# A nanobody against a plasmid maintenance system killer protein

The surface this nanobody covers is built mainly from helices and their adjoining loops. It combines small alanines and larger hydrophobic side chains with exposed backbone and several polar or charged groups. It belongs to the target, a plasmid maintenance system killer protein from an unclassified Aureimonas.

Target sequence: MDIASIRHKALQDFAQTGRSKGLPGNLVGRLRNMLAYLNAIVTTEELKLPPNFGAHQLGGDRAGIWSLTLTKNWRMTFCINEALEIEDLDLEDYH

Starting nanobody (VHH): DVQLQASGGGSVQAGGSLRLSCVASQNISDFDALGWYRQVPGSQRERVALILNDLILYAGSVEGRFTISRDNAKNSIYLQMNNLKPEDSAVYYCRAQSLRGYWGQGTQVTVSS

Modelled complex:
């Protein structure tokens, strides 16, 4: 699934260059695996296949936004558009 | 950069078998995802099979008939295709994915009835 936009600047640099400056060091390996998976799938339903991703859509004011679990305190969030592209990919601290 | 060389395509009768091979120019252990995709002209590319670390995924249409595998010593990814059907006819592409994705050149599979 194409990643059309990345909101988090350090995550954008990581996806483009492999440089992990500005990212929590303990997340780098999992972020790389998640990014690889997101690029490899072709349907929205495939988001739920990895058991450890905790993939679900948010509710309320954020309805329709997808959330993947990095750790207890960190989430990867994004939208999927009608062309099945990932938009507004972000890294969120849920402290 | 990483190069992927796909081979093993050809023409086969329905019910037959083929084995696709894809050789990478670097260690395939360096990638997070390894996969096979297929495309019929005018359609979107379909994920056929994927290895993500210890997880293996298949498209529902090929499950039980196709087997993806890897040989790290040979830097190779394989697709064993059994009980082939005419609807399996497509160009097959291998892919290696880390932060960047690399595609092999396509190999044509044609299944006649």
């Amino acid at each position: 699934m194409d990643i059309a936009s990345i909101r988090h600047k350090a995550l954008q640099d990581f996806a483009q260059t492999g440089r992990s400056k500005g990212l929590p060091g303990n997340l780098v390996g999992r972020l790389r695996n998640m990014l690889a998976y997101l690029n490899a799938i072709v349907t929205t339903e495939e988001l739920k296949l990895p058991p450890n991703f905790g993939a679900h859509q948010l509710g309320g004011d954020r309805a329709g936004i997808w959330s993947l679990t990095l750790t207890k305190n960190w989430r990867m969030t994004f939208c999927i558009n009608e062309a099945l592209e990932i938009e507004d990919l972000d890294l969120e601290d849920y402290h | 950069d990483v190069q992927l060389q796909a081979s093993g395509g050809g023409s086969v009768q329905a019910g037959g078998s083929l084995r696709l091979s894809c050789v990478a120019s670097q260690n395939i252990s360096d990638f997070d995802a390894l996969g096979w995709y297929r495309q019929v002209p005018g359609s979107q590319r379909e994920r056929v099979a994927l290895i993500l670390n210890d997880l293996i995924l298949y498209a529902g249409s090929v499950e039980g008939r196709f087997t993806i595998s890897r040989d790290n010593a040979k830097n190779s990814i394989y697709l064993q295709m059994n009980n082939l059907k005419p609807e399996d006819s497509a160009v097959y592409y291998c892919r290696a994915q880390s932060l960047r994705g690399y595609w092999g050149q396509g190999t044509q599979v044609t299944v006649s009835s």

Nothing here is measured in a laboratory: the structures and the effects of mutations are all computed predictions. Numbering runs sequentially along each chain, without an antibody scheme. All mutations are in the binder, and each variant is compared with the parent sequence, the best design up to that point.

## 1. Asp32→His + Asn53→Gln

Asp32→His + Asn53→Gln is predicted to be strongly deleterious. In the parent sequence, Asp32 of CDR1 rests against target Arg32 and Ala36, while Asn53 of CDR2 hydrogen-bonds to target Asn33. The variant has no reliable docked position, and the effects of its mutations cannot be separated.

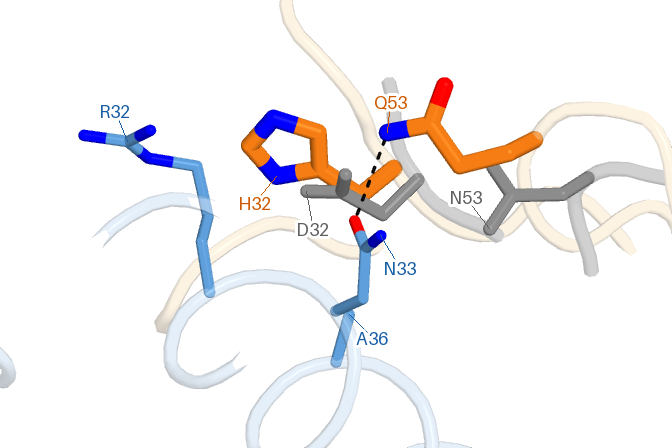
Asp32→His + Asn53→Gln, with old side chains in gray, new ones in orange, and target Arg32, Asn33 and Ala36 in blue. Each close-up shows one of several predicted models, with close polar atoms joined by dashes; the text goes by what most predictions agree on, which may be fewer bonds.

## 2. Asp32→Leu

Asp32→Leu lowers predicted affinity. Leucine resembles aspartate in shape but is nonpolar, which may suit it poorly to a place beside the positively charged target Arg32. The variant's placement is too uncertain to check this against new contacts.

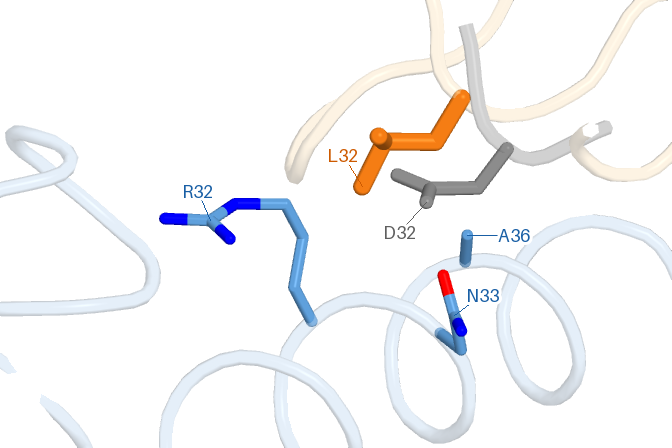
Asp32→Leu beside target Arg32, Asn33 and Ala36.

## 3. Asp32→Gly + Leu55→Asn

Asp32→Gly + Leu55→Asn gives a much poorer predicted binder. Glycine removes the side chain that meets target Arg32 and Ala36, and asparagine puts a polar group where Leu55 of CDR2 touches target Pro50. Either could be costly, and no dependable complex emerges.

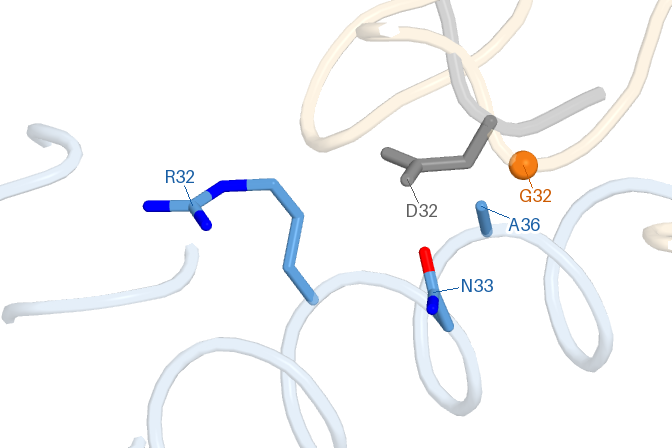
Asp32→Gly with target Arg32, Asn33 and Ala36.

## 4. Arg95→Asn

Arg95→Asn, in CDR3, is predicted to be beneficial. The arginine hydrogen-bonds to the backbone of target Asn39, whereas the shorter asparagine makes no consistent contact with the target, so these contacts do not explain the gain. This variant becomes the parent sequence.

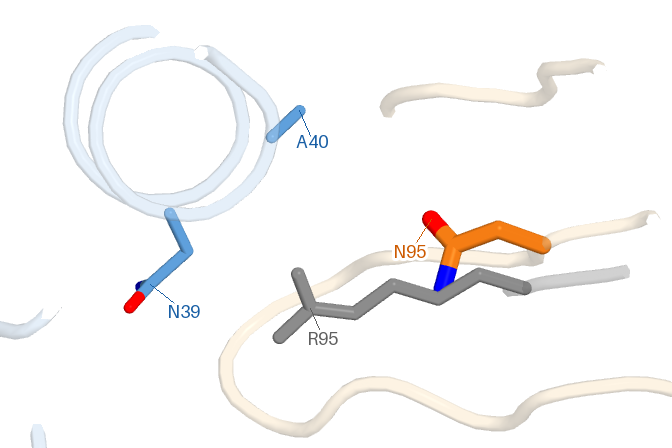
Arg95→Asn near target Asn39 and Ala40.

## 5. Asp32→Trp

With Asp32→Trp, predicted affinity is far lower. In the current parent sequence, Asp32 forms a salt bridge with target Arg32, hydrogen-bonds to target Asn33 and touches target Ala36. A bulky, uncharged indole cannot keep the salt bridge and may not fit, although the variant cannot be placed with confidence.

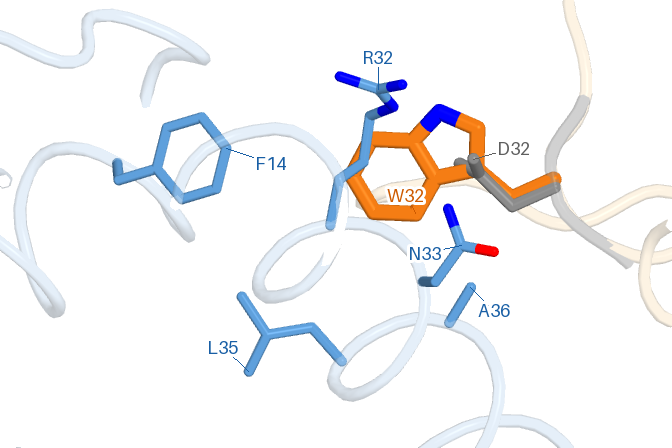
Asp32→Trp laid onto the parent's pose, with target Phe14, Arg32, Asn33, Leu35 and Ala36.

## 6. Asp32→Gln + Leu57→Met

Asp32→Gln + Leu57→Met yields a better predicted binder. Gln32 stays against target Arg32, Asn33 and Ala36, without the aspartate's salt bridge or hydrogen bond. In CDR2, the flexible Met57 keeps the leucine's contacts with target Tyr37 and Leu49 and also reaches target Pro50.

Neither mutation can be credited alone, and both are carried forward. Position 32 evidently need not be charged; the variants so far suggest that it favors a polar side chain without a ring.

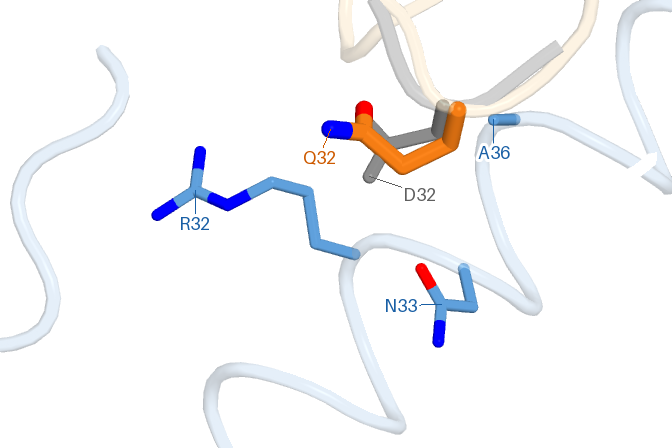
Asp32→Gln next to target Arg32, Asn33 and Ala36.

## 7. Leu55→Ile + Leu99→Arg

Predicted affinity for Leu55→Ile + Leu99→Arg is much lower. Leu55 lies against target Pro50 and Pro51, but isoleucine, which branches nearer the backbone, holds no lasting contact. In CDR3, Leu99 meets the hydrophobic target Phe14 and Leu35; Arg99 instead lies along target Ala15, Thr17 and Gly18 and hydrogen-bonds to the backbone of target Gln16.

Binder Ala33 and Ser98 gain contacts with target Ala36, while binder Gln32 loses that residue and binder Met57 loses target Pro50. The lost hydrophobic packing plausibly outweighs the gains.

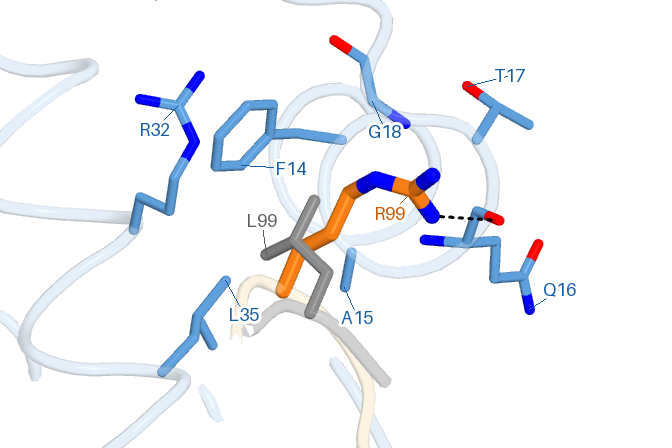
Leu99→Arg with target Phe14 through Gly18, Arg32 and Leu35.

## 8. Leu52→Pro

Leu52→Pro is predicted to be highly deleterious. Leu52 in CDR2 nestles against the aromatic target Tyr37 and Phe53. Proline has less reach and restricts the backbone, so it may disturb both packing and loop shape. No trustworthy binding geometry is found.

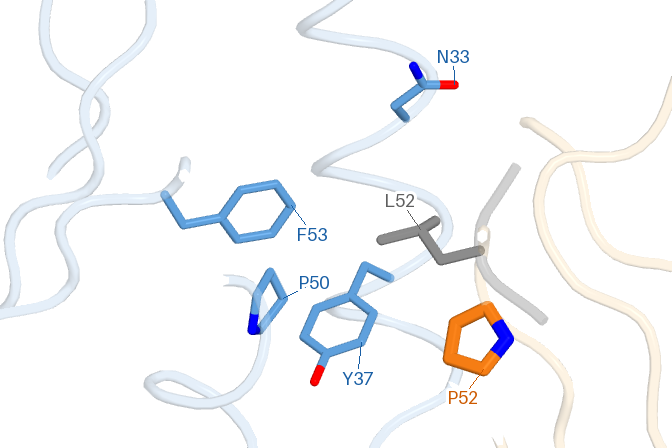
Leu52→Pro among target Asn33, Tyr37, Pro50 and Phe53.

## 9. Leu55→Phe + Ser98→Met

The variant Leu55→Phe + Ser98→Met is a far poorer predicted binder. Phe55 gives up target Pro50 and Pro51 and only grazes target Leu49. In CDR3, Ser98 lightly touches target Ala36 and Asn39, and Met98 only the former. Binder Met57 also loses target Pro50, and binder Leu99 loses target Leu35, suggesting that added bulk at either site unsettles its neighbors.

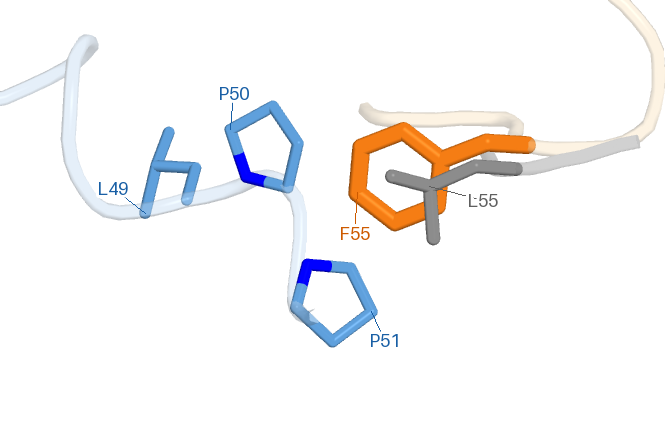
Leu55→Phe near target Leu49, Pro50 and Pro51.

## 10. Ser98→Pro

Ser98→Pro sharply lowers predicted affinity. The serine only brushes target Ala36 and Asn39, yet the proline variant has no convincing docked position. Proline removes the backbone NH and may distort the stretch of CDR3 that presents binder Leu99.

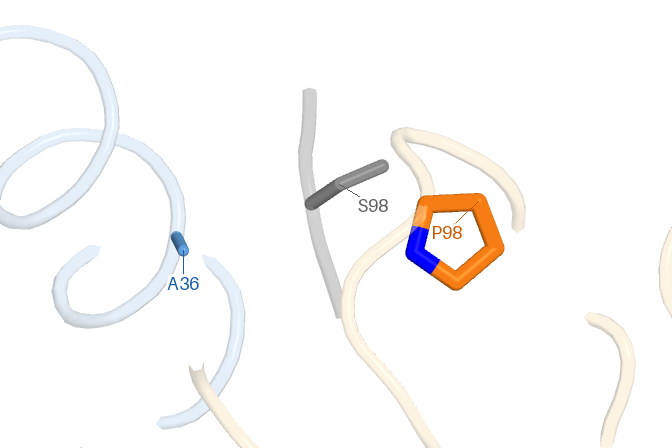
Ser98→Pro laid onto the parent's pose, beside target Ala36.

## 11. Leu50→Pro + Leu99→Met

Together, Leu50→Pro + Leu99→Met are predicted to be strongly deleterious. Leu50 of CDR2 covers target Tyr37 and Ala40, contacts that proline does not maintain. Met99 keeps target Phe14 but trades target Leu35 for Ala15, Gly18 and Arg32, and binder Arg47 gains target Leu49. Proline is a plausible cause, but its effect is not isolated.

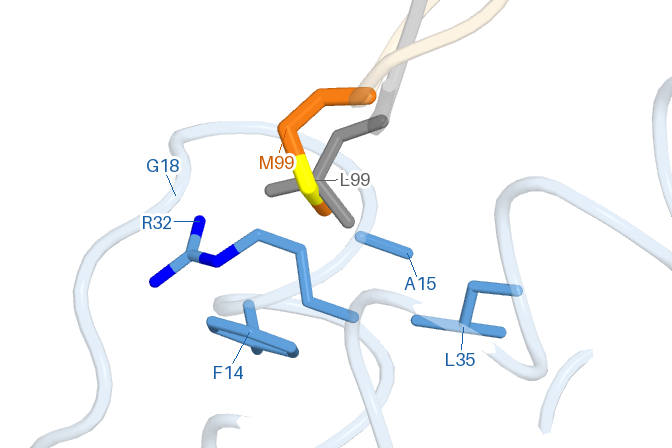
Leu99→Met with target Phe14, Ala15, Gly18, Arg32 and Leu35.

## 12. Ser98→Thr

Ser98→Thr makes a much poorer predicted binder. Threonine keeps the faint contacts with target Ala36 and Asn39 and also skims target Arg32, so the contacts do not account for the drop. Since methionine and proline also appear in poorer variants, this position may have little room for anything larger than serine.

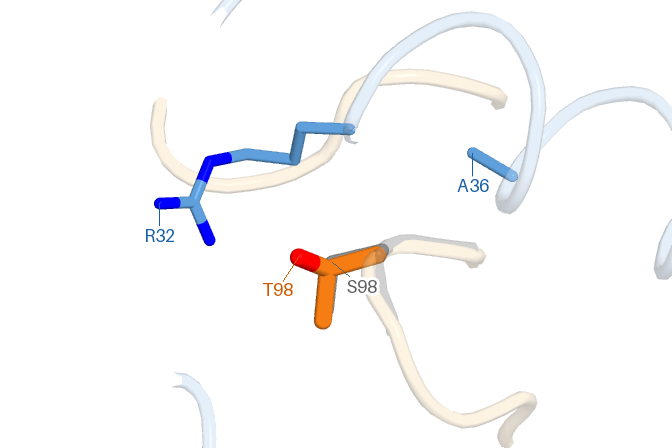
Ser98→Thr beside target Arg32 and Ala36.

## 13. Asn95→Arg + Gln97→Ala

With Asn95→Arg + Gln97→Ala, predicted affinity is much higher. Where Asn95 has no stable contact, the restored arginine hydrogen-bonds to the backbone of target Asn39 and Ala40 and leans on Ala40. Ala97, also in CDR3, keeps the glutamine's contacts with target Ala36 and Asn39 and adds target Ala40. In the framework, binder Tyr37 now touches and hydrogen-bonds to target Glu46, and binder Arg47 reaches target Leu49. Binder Leu55 loses target Pro51.

Removing Arg95 is favorable in variant 4, where Gln97 is present, so its value may depend on its neighbors. A small residue at 97 could let the target helix approach more closely, although alanine is not tested alone. Both mutations enter the parent sequence.

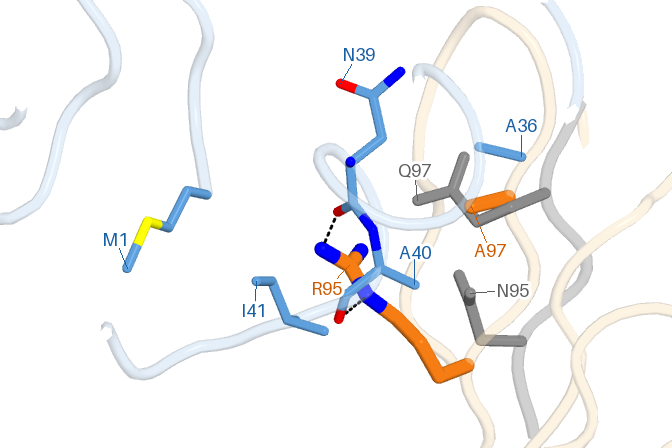
Asn95→Arg + Gln97→Ala with target Met1, Ala36, Asn39, Ala40 and Ile41.

## 14. Gly101→Asp

Gly101→Asp, in CDR3, is predicted to be highly deleterious. Both residues make only glancing contact with target Asn39. The losses lie elsewhere: binder Gln32 leaves target Ala36, and binder Tyr37 loses its packing and hydrogen bond with target Glu46. Glycine may permit a loop conformation that seats the whole binder.

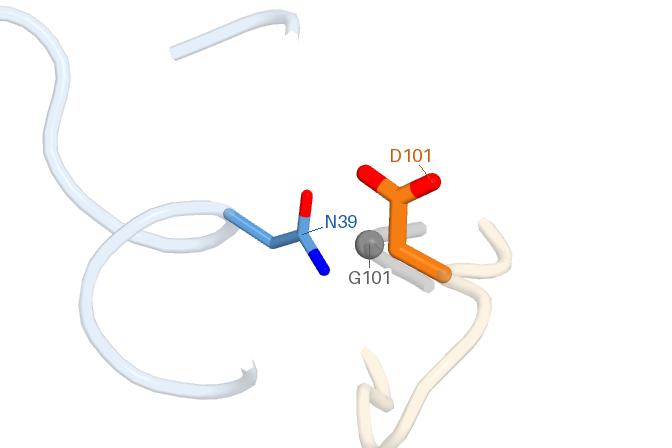
Gly101→Asp near target Asn39.

## 15. Asn53→Asp + Leu99→Tyr

Asn53→Asp + Leu99→Tyr produces a poorer predicted binder. Asp53 retains the hydrogen bond to target Asn33. Tyr99 keeps its backbone hydrogen bond to target Asn39, but its side chain leaves target Phe14, Arg32 and Leu35 for target Ala15 through Gly18. Binder Tyr37 also stops packing against target Glu46. The ring may fit the leucine's site poorly, though this pair alone cannot show that.

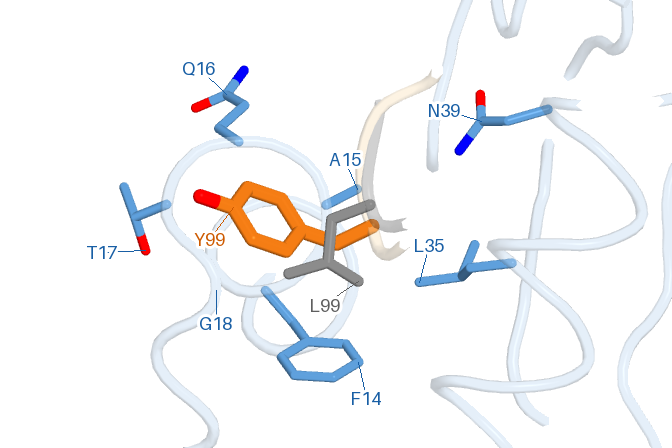
Leu99→Tyr with target Phe14 through Gly18, Leu35 and Asn39.

## 16. Asn53→Asp

Asn53→Asp alone is predicted to be neutral. The hydrogen bond to target Asn33 fades to a marginal contact, while binder Leu55 regains target Pro51. This points to Leu99→Tyr as the likelier source of the loss in variant 15. The parent sequence keeps Asn53.

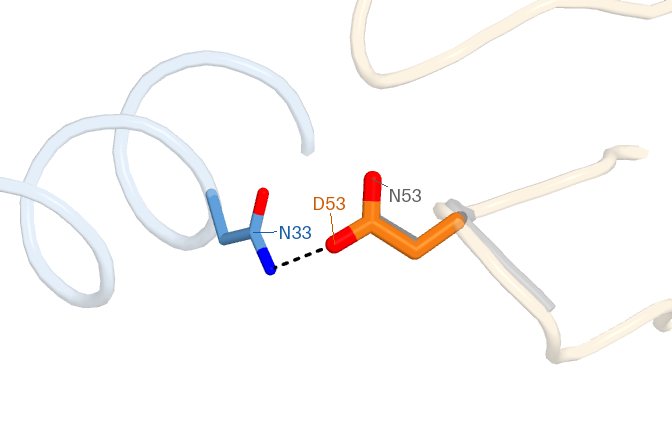
Asn53→Asp beside target Asn33.

## 17. Arg100→Ser

Arg100→Ser leaves predicted affinity about the same. This CDR3 arginine only grazes target Gln16 and Asn39, and serine grazes just the latter, so the long, charged side chain seems to contribute little. The mutation is not carried forward.

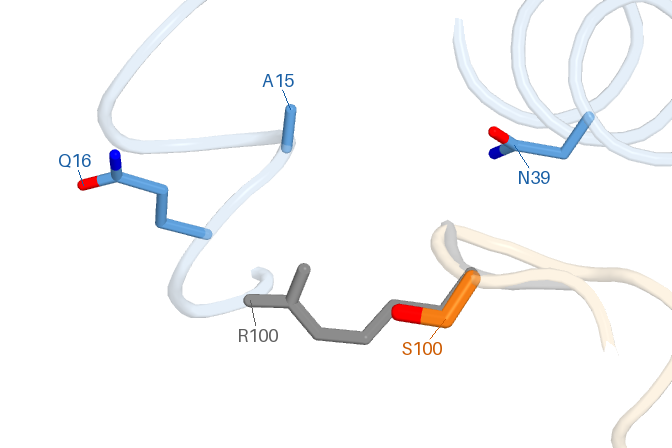
Arg100→Ser near target Ala15, Gln16 and Asn39.

## 18. Gln32→Asp + Arg100→Leu

For Gln32→Asp + Arg100→Leu, predicted affinity is far lower. Asp32 recovers the salt bridge to target Arg32 but loses target Asn33. Binder Leu100 and Leu99 both gain target Ala15, and binder Arg95 forms a salt bridge with target Asp2. Meanwhile, binder Tyr37 loses target Glu46 and binder Arg47 loses target Leu49. Either mutation could be responsible, and added salt bridges clearly do not guarantee a better prediction.

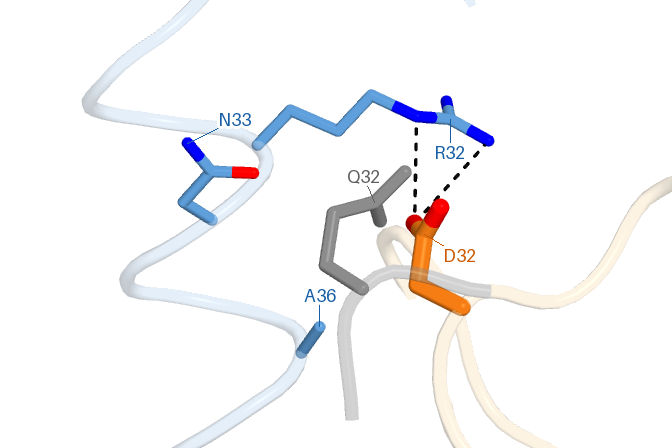
Gln32→Asp with target Arg32, Asn33 and Ala36.

## 19. Leu52→Tyr

Leu52→Tyr is predicted to be neutral. Tyrosine preserves the contacts with target Tyr37 and Phe53, and also touches target Asn33 and hydrogen-bonds to its backbone. However, binder Tyr37 and Arg47 lose target Glu46 and Leu49, respectively, which may cancel the gain. The parent sequence keeps Leu52.

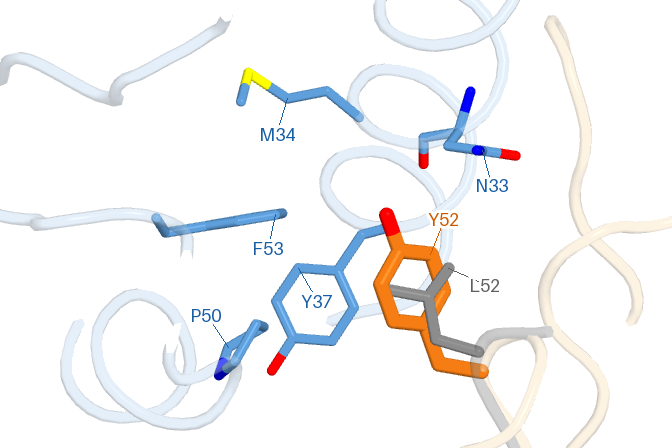
Leu52→Tyr among target Asn33, Met34, Tyr37, Pro50 and Phe53.

## The final design and what the target favors

The best design is variant 13, a far better predicted binder than the starting nanobody. Its net changes are Asp32→Gln + Leu57→Met + Gln97→Ala, since position 95 returns to arginine.

Final sequence: DVQLQASGGGSVQAGGSLRLSCVASQNISDFQALGWYRQVPGSQRERVALILNDLIMYAGSVEGRFTISRDNAKNSIYLQMNNLKPEDSAVYYCRAASLRGYWGQGTQVTVSS

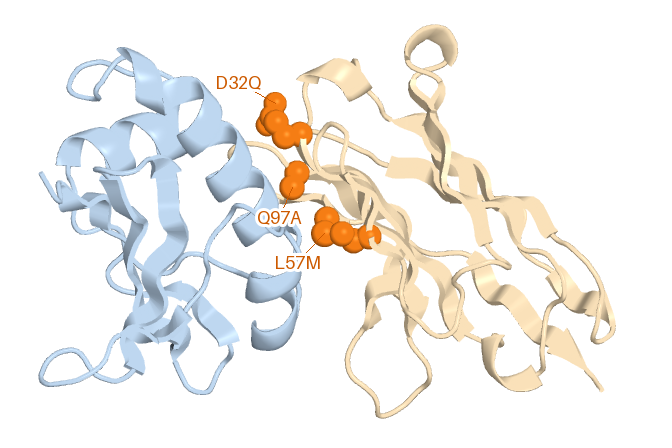
The final complex, with the target in pale blue, the binder in pale orange, and side chains that differ from the start as orange spheres.

The predictions favor a CDR3 that fits closely around target Ala36, Asn39 and Ala40. A small Ala97 paired with Arg95 serves well, with the arginine reaching the target's backbone and the backbones of binder Ser98 and Leu99 supplying further hydrogen bonds. Leucine is the preferred side chain at 99, against target Phe14, Arg32 and Leu35, although its replacements all come with a second mutation.

In CDR2, they favor hydrophobic side chains at 50, 52, 55 and 57, covering target Tyr37, Ala40, Leu49, Pro50 and Phe53. In CDR1, position 32 suits a polar side chain without a ring, and glutamine does best in combination with Met57. The framework contributes too: binder Tyr37 and Arg47 make polar contacts with target Glu46, while binder Tyr37, Gln44 and Trp103 lie against target Val42.

The binder tolerates Tyr52, Asp53 or Ser100 individually, without predicted gain. The predictions argue against proline in the contacting parts of CDR2 and CDR3, leucine or tryptophan at 32, larger residues at 98, and aspartate in place of Gly101. Those last two positions hardly touch the target, yet the predictions favor keeping both small.